Researcher: What is the target?

Modeller: A PqqD family protein from Hyphomicrobiales, possibly just one domain of it. The site is a strand and the helices beside it.

Researcher: Here are the target and the starting nanobody, each numbered sequentially along its chain.

Target: MLDLSTMVKKSAAQVSCVLNEEVAVLNVERALYFGLQGVGAYVWDRLEEPRSVAEICDDVLANFDVPPDVCQRDVMGFLDSLSEAGLIETVRA

Nanobody: DVQLQASGGGSVQAGGSLRLSCVASQNISDFRSMGWYRQVPGSQRERVALIRPYITEYAGSVEGRFTISRDNAKNSIYLQMNNLKPEDSAVYYCRADGEGSYWGQGTQVTVSS

Predicted complex (target, then binder):
């Protein structure tokens, strides 16, 4: 379970590319295909280096017109989805 | 009580396209996720596509050919199916997950070679 202080980054077990303003992500070990757009594509681009969940939420609030409680819920749900899919990993500080 | 009504199935030749629709009886922004599954007789339902906030997921067998989308104003999700193959023939079901899990009635897709 992720919390605001958890650090995450892209997993080594994925490849991604930009296609028609979406990010397409493949988990190479599971042969699963994912599409990311809007906030999802924005967050994904920022995960080359470890980021805390709190930092990600703050960046989304600064760059998108969303209510803070909706932002936190949807960003945390999104990161949980990426973690479940093996696309990101947690990093110890 | 949540009701999901799937439609848009039919018969098409290989290489053709179909668009499935699923209309919910309540605001779909309340669901954690929605998606499309398919089933051939004698097999388990296979997840085809899933849509959640900021992310979509597809089975490898449909990658690049199918697109799931959502229209909150119409309380609907869609599955655009292009370059259809005989292997895509199945009953397609929509599903929503929120406080509970809900299934629509199936819609038959038949792709002839």

Modeller: Every structure, gain, loss and tie here is computed rather than measured. The binder starts out engaging mainly through CDR2, whose T56 and Y58 pair backbone to backbone with the target strand at G35 and Y33. Each step is judged against the incumbent, the best design so far.

Researcher: Does Y54T/I55V improve or worsen binding?

Modeller: It is predicted to worsen it greatly, with no reliable pose. In CDR2, Y54 lies against target V39, G40, D74, V75 and F78, and I55 against target F34, L36 and F78. Two smaller side chains probably leave this largely hydrophobic surface underfilled.

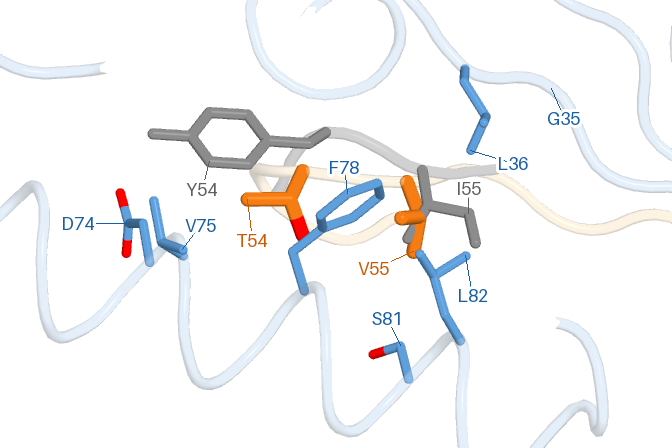
Y54T/I55V overlaid on the earlier pose near target L36, V75 and F78, with old side chains gray, new ones orange and target residues blue. Dashes in these pictures mark polar contacts in a single prediction; the discussion ignores those that don't recur across predictions.

Researcher: How does T56F compare with the incumbent?

Modeller: It probably underperforms, and its placement is uncertain. Threonine makes both a backbone pairing and a further hydrogen bond with target G35. Phenylalanine lacks the hydroxyl and may crowd the strand.

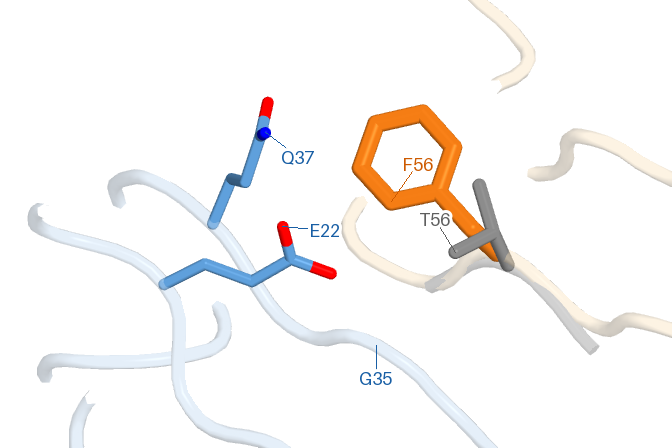
T56F with target E22, G35 and Q37.

Researcher: Were the binder to carry R52Q, how would it fare?

Modeller: Likely on par. At this CDR2 position, glutamine keeps arginine's hydrogen bond to target S81 but loses the salt bridge to target E84, which therefore seems dispensable here.

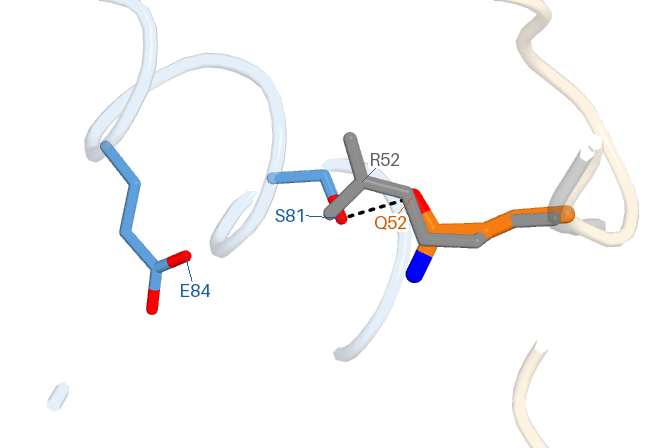
R52Q with target S81 and E84.

Researcher: Is I55L/T56S likely to gain or lose affinity?

Modeller: Likely neither. Leucine touches the same target residues as isoleucine, and serine preserves the backbone pairing with target G35. The further hydrogen bond there disappears, as does binder R52's salt bridge, at no evident net cost. The starting design stays.

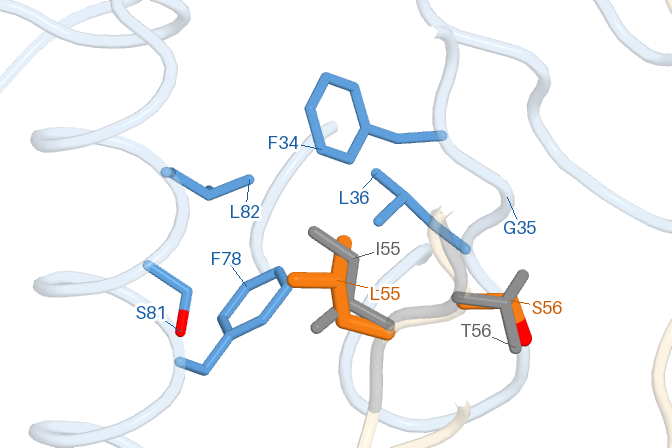
I55L/T56S with target F34, G35, L36 and F78.

Researcher: Does P53A/Y54T help or hurt binding?

Modeller: The prediction is that it hurts, leaving no dependable pose. Binder P53 rests on target D74 and may help shape CDR2. Both variants with T54 fare poorly, which points to the missing ring, though neither isolates it.

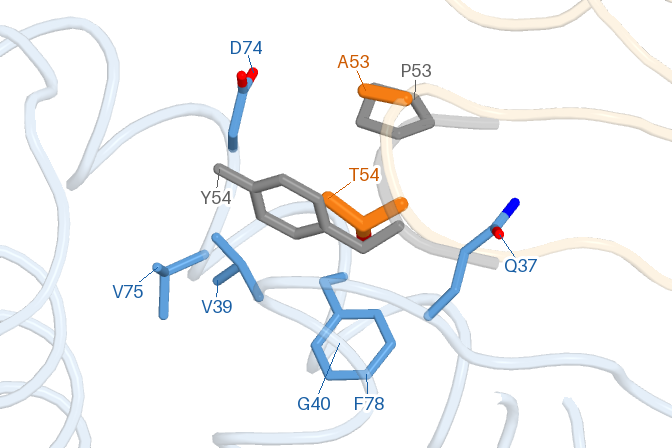
P53A/Y54T overlaid on the earlier pose near target V39, D74 and F78.

Researcher: How does Y54W/I55F/E57M measure up?

Modeller: It probably outperforms the incumbent, and replaces it. W54 covers tyrosine's patch, while F55 keeps isoleucine's contacts and reaches target S81, L82 and A85. Binder W54, F55 and T56 all gain hydrogen bonds to target Q37. M57, also in CDR2, lies on target F34 as glutamate did, but without a charge. Fuller hydrophobic packing is a plausible cause, though no single swap can take the credit.

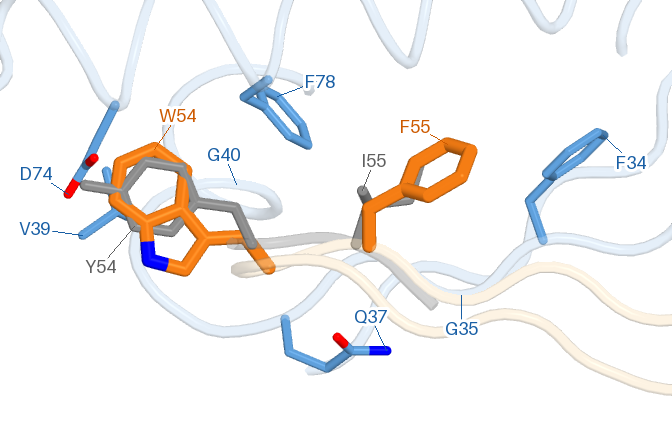
Y54W/I55F with target F34, Q37, V39 and F78.

Researcher: How would the new incumbent fare with T56S/Y58D?

Modeller: Likely far worse, without a trustworthy pose. Both positions pair with the target strand, and Y58 also leans on target Y33. Serine was tolerated earlier, so suspicion falls on aspartate, which is charged and suits strands poorly. However, T56 now also bonds to target Q37, so serine may contribute.

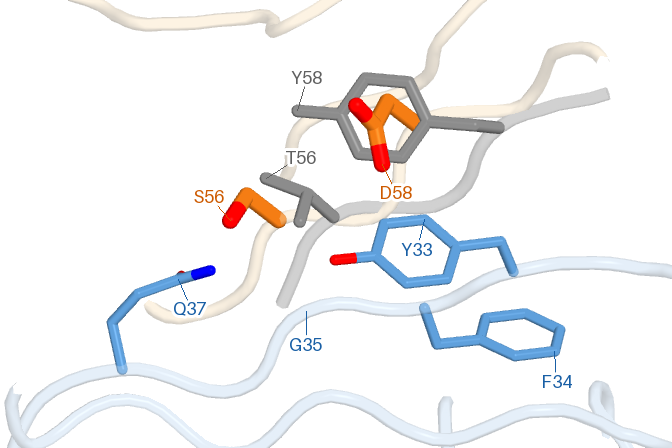
T56S/Y58D overlaid on the earlier pose near target Y33, G35 and Q37.

Researcher: Should F55Y gain or lose affinity?

Modeller: It is expected to lose a great deal, and no convincing pose emerges. Phenylalanine sits among target F34, L36, F78 and L82. The added hydroxyl probably finds neither room nor a hydrogen-bond partner there.

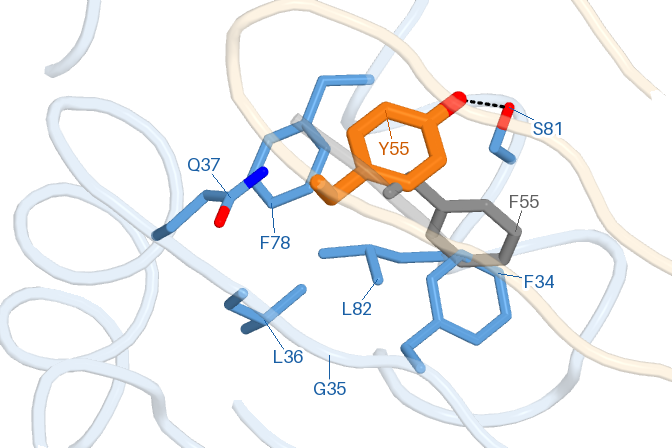
F55Y with target F34, L36, F78 and L82.

Researcher: Does Y58I improve or worsen binding?

Modeller: Neither; the prediction looks neutral, so Y58 stays. Isoleucine gives up the packing on target Y33 but keeps the backbone hydrogen bond. A side chain comfortable in a strand may matter more here than a ring.

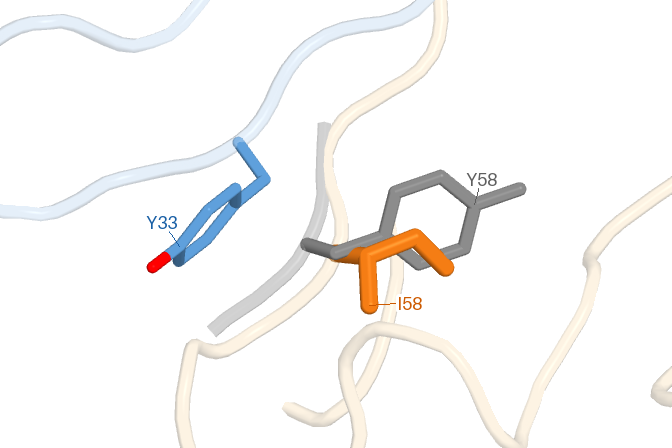
Y58I with target Y33.

Researcher: How does F55L compare with the incumbent?

Modeller: It probably falls short. Leucine still touches target L36, F78 and L82, but loses F34, S81, A85 and the backbone bond to Q37. Binder R52 also trades its salt bridge for contact with target G77. Leucine apparently fills this pocket less well than the flat ring.

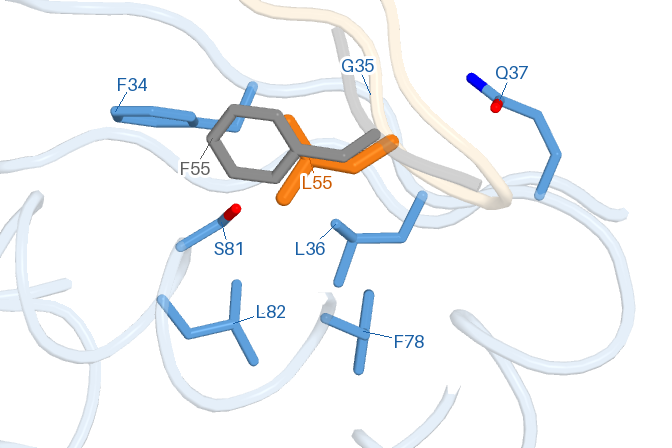
F55L with target F34, L36, Q37 and F78.

Researcher: What if the binder carried R32K/P53L?

Modeller: It would likely do far better, and this becomes the incumbent. In CDR1, binder R32 has no stable target contact, whereas K32 forms a salt bridge to target E84. Proline by now only grazes target F78, while leucine settles against target D74. Either new contact could account for the gain.

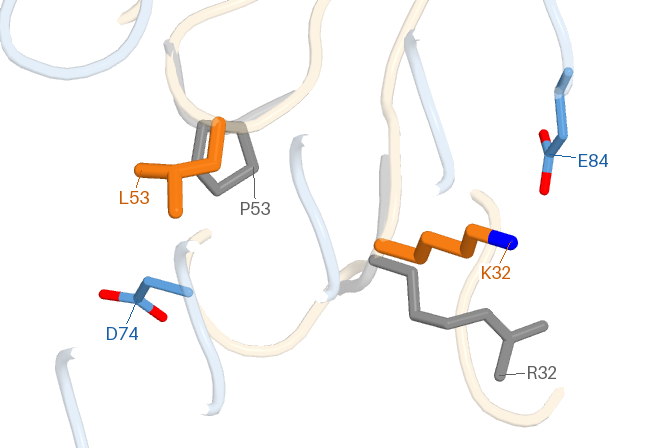
R32K/P53L with target D74 and E84.

Researcher: Is R52K/F55Y likely to gain or lose affinity?

Modeller: Likely to lose heavily, with no credible pose. Lysine keeps the charge, but may not reproduce arginine's bonds to target S81 and E84. F55Y was already very damaging alone, so this says little about lysine.

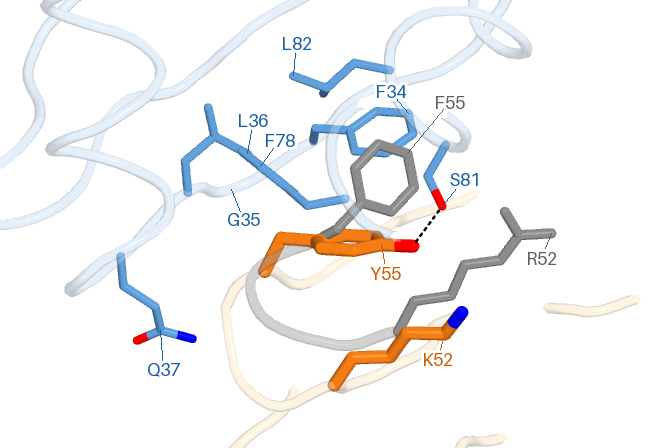
R52K/F55Y with target F34, L36, F78 and S81.

Researcher: Does R52N/L53Y/M57A strengthen or weaken binding?

Modeller: It is predicted to weaken it sharply, and the pose is unresolved. Asparagine may be too short to reach target S81, tyrosine too bulky beside target D74, and alanine too small to cover target F34. These effects cannot be separated.

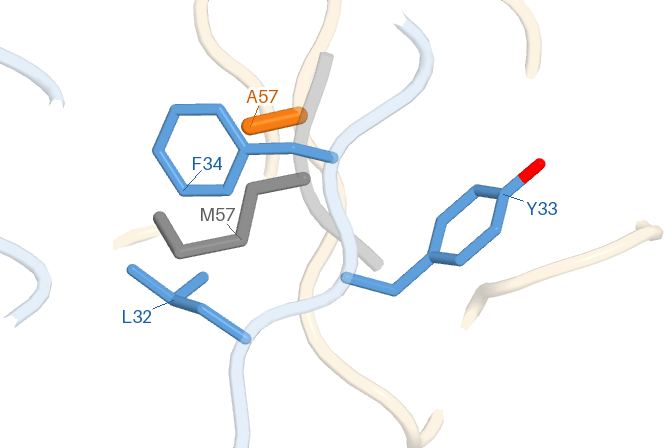
M57A with target L32, Y33 and F34.

Researcher: How does W54L/F55L stand against the incumbent?

Modeller: Probably far below it, with no well-defined pose. Both rings that meet target F78 are gone. F55L alone cost less, in an earlier design, which suggests that leucine also fails to replace tryptophan's broad face.

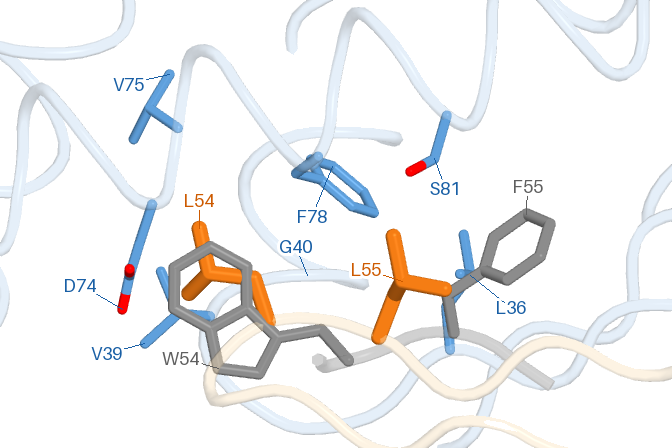
W54L/F55L with target L36, V39, D74 and F78.

Researcher: How would the binder fare with M57D?

Modeller: Likely worse. Aspartate still touches target F34, so the contacts alone don't explain it. A short, charged side chain presumably pays to shed water against a ring that methionine covers easily.

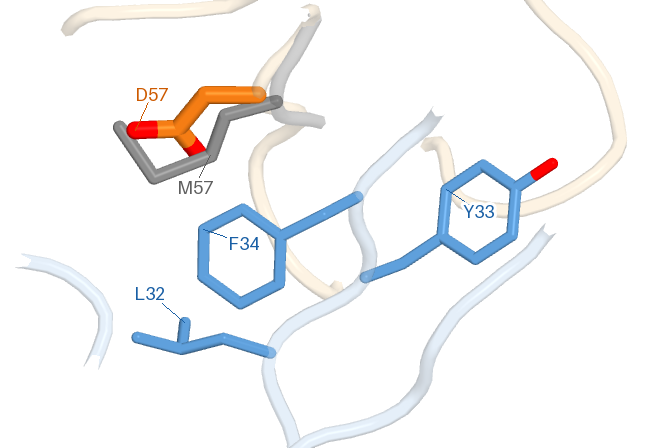
M57D with target L32, Y33 and F34.

Researcher: Would W54Y/M57E gain or lose affinity?

Modeller: A large loss is predicted from restoring these starting residues. Y54 keeps target V39, G40 and F78 but loses D74, and binder positions 54 and 55 both lose their backbone bonds to target Q37. E57 returns a charge to target F34. Either swap may be responsible.

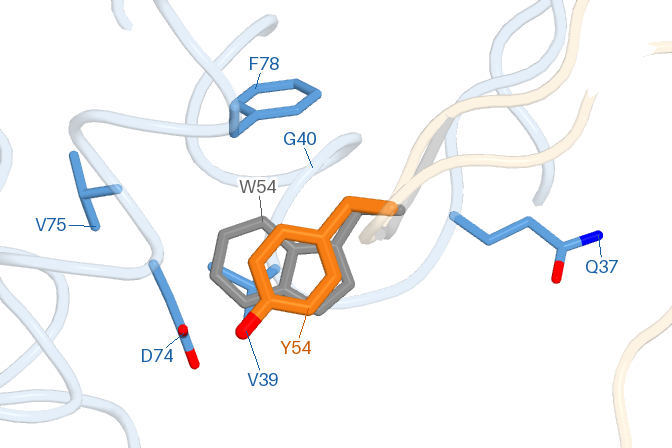
W54Y with target Q37, V39, G40 and D74.

Researcher: Does A59I improve or worsen binding?

Modeller: It improves predicted binding and is carried forward. Like alanine, isoleucine at this CDR2 position only brushes target L32, but binder M57 now packs against that residue too. The benefit may be indirect, with the branched side chain steadying its neighbours.

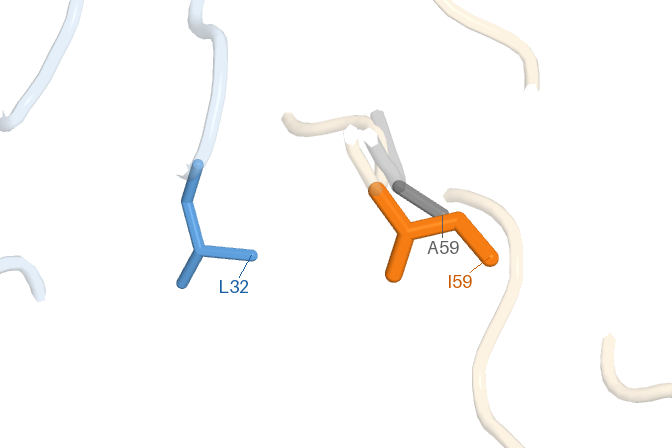
A59I with target L32.

Researcher: How does K32Y/F55L/M57E compare?

Modeller: It probably underperforms by a wide margin. Binder Y32 forfeits the salt bridge to target E84, L55 loses target F78, A85 and Q37, and E57 loses target L32. Binder R52 and T56 also drop their bonds to target S81 and Q37, respectively. The damage may be cumulative.

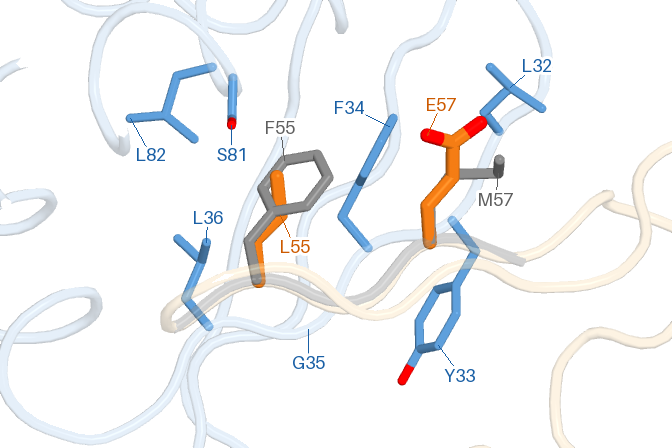
F55L/M57E with target L32, F34, L36 and L82.

Researcher: And were the binder to carry L53V?

Modeller: Likely worse than the incumbent. Valine keeps the contact with target D74 and even adds F78, so the contacts don't account for this. Branching next to the backbone may suit the loop less well.

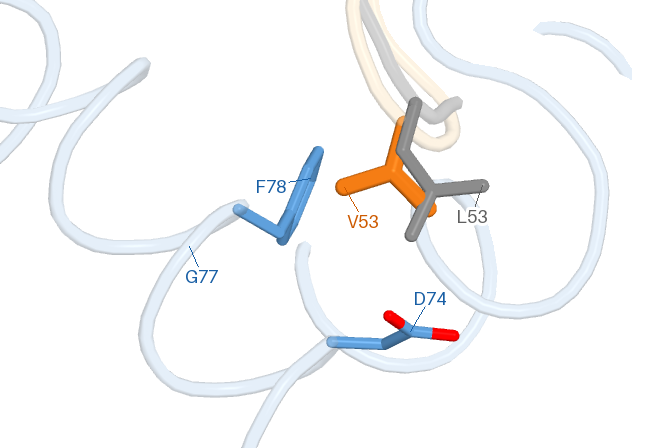
L53V with target D74, G77 and F78.

Researcher: Which design is best overall?

Modeller: The one carrying R32K/P53L/Y54W/I55F/E57M/A59I. It is predicted to bind far better than the start, with a confidently modelled interface.

Its sequence: DVQLQASGGGSVQAGGSLRLSCVASQNISDFKSMGWYRQVPGSQRERVALIRLWFTMYIGSVEGRFTISRDNAKNSIYLQMNNLKPEDSAVYYCRADGEGSYWGQGTQVTVSS

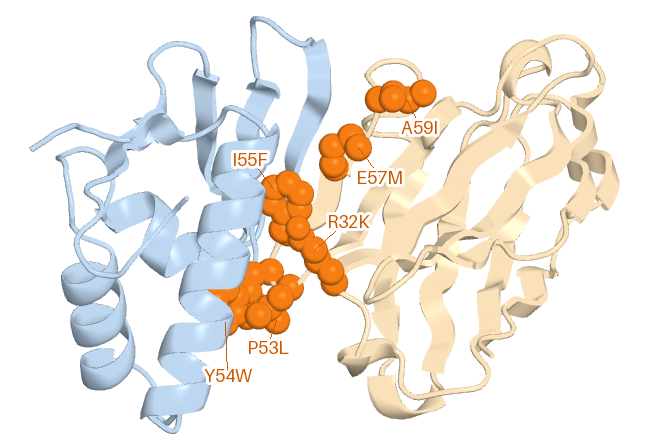
The final complex, with the target pale blue, the binder pale orange and changed side chains as orange spheres.

Researcher: So what does this target want from a binder?

Modeller: The predictions favor an aromatic CDR2 core: tryptophan at 54 over target V39, G40, D74 and F78, and phenylalanine at 55 among target F34, L36, F78 and L82, both making backbone bonds to target Q37. Binder positions 56 and 58 should keep their pairing with the target strand, with threonine at 56 and tyrosine or isoleucine at 58.

Around that core, they favor binder L53 against target D74, M57 over target L32 and F34, and isoleucine at 59. Binder K32 and R52 offer positive charges to target E84, although glutamine served at 52 in the starting design.

They disfavor tyrosine or leucine in place of F55, phenylalanine at 56, valine at 53 and aspartate at 57. Small residues at 54 and aspartate at 58 also look risky, though those appear only alongside other swaps.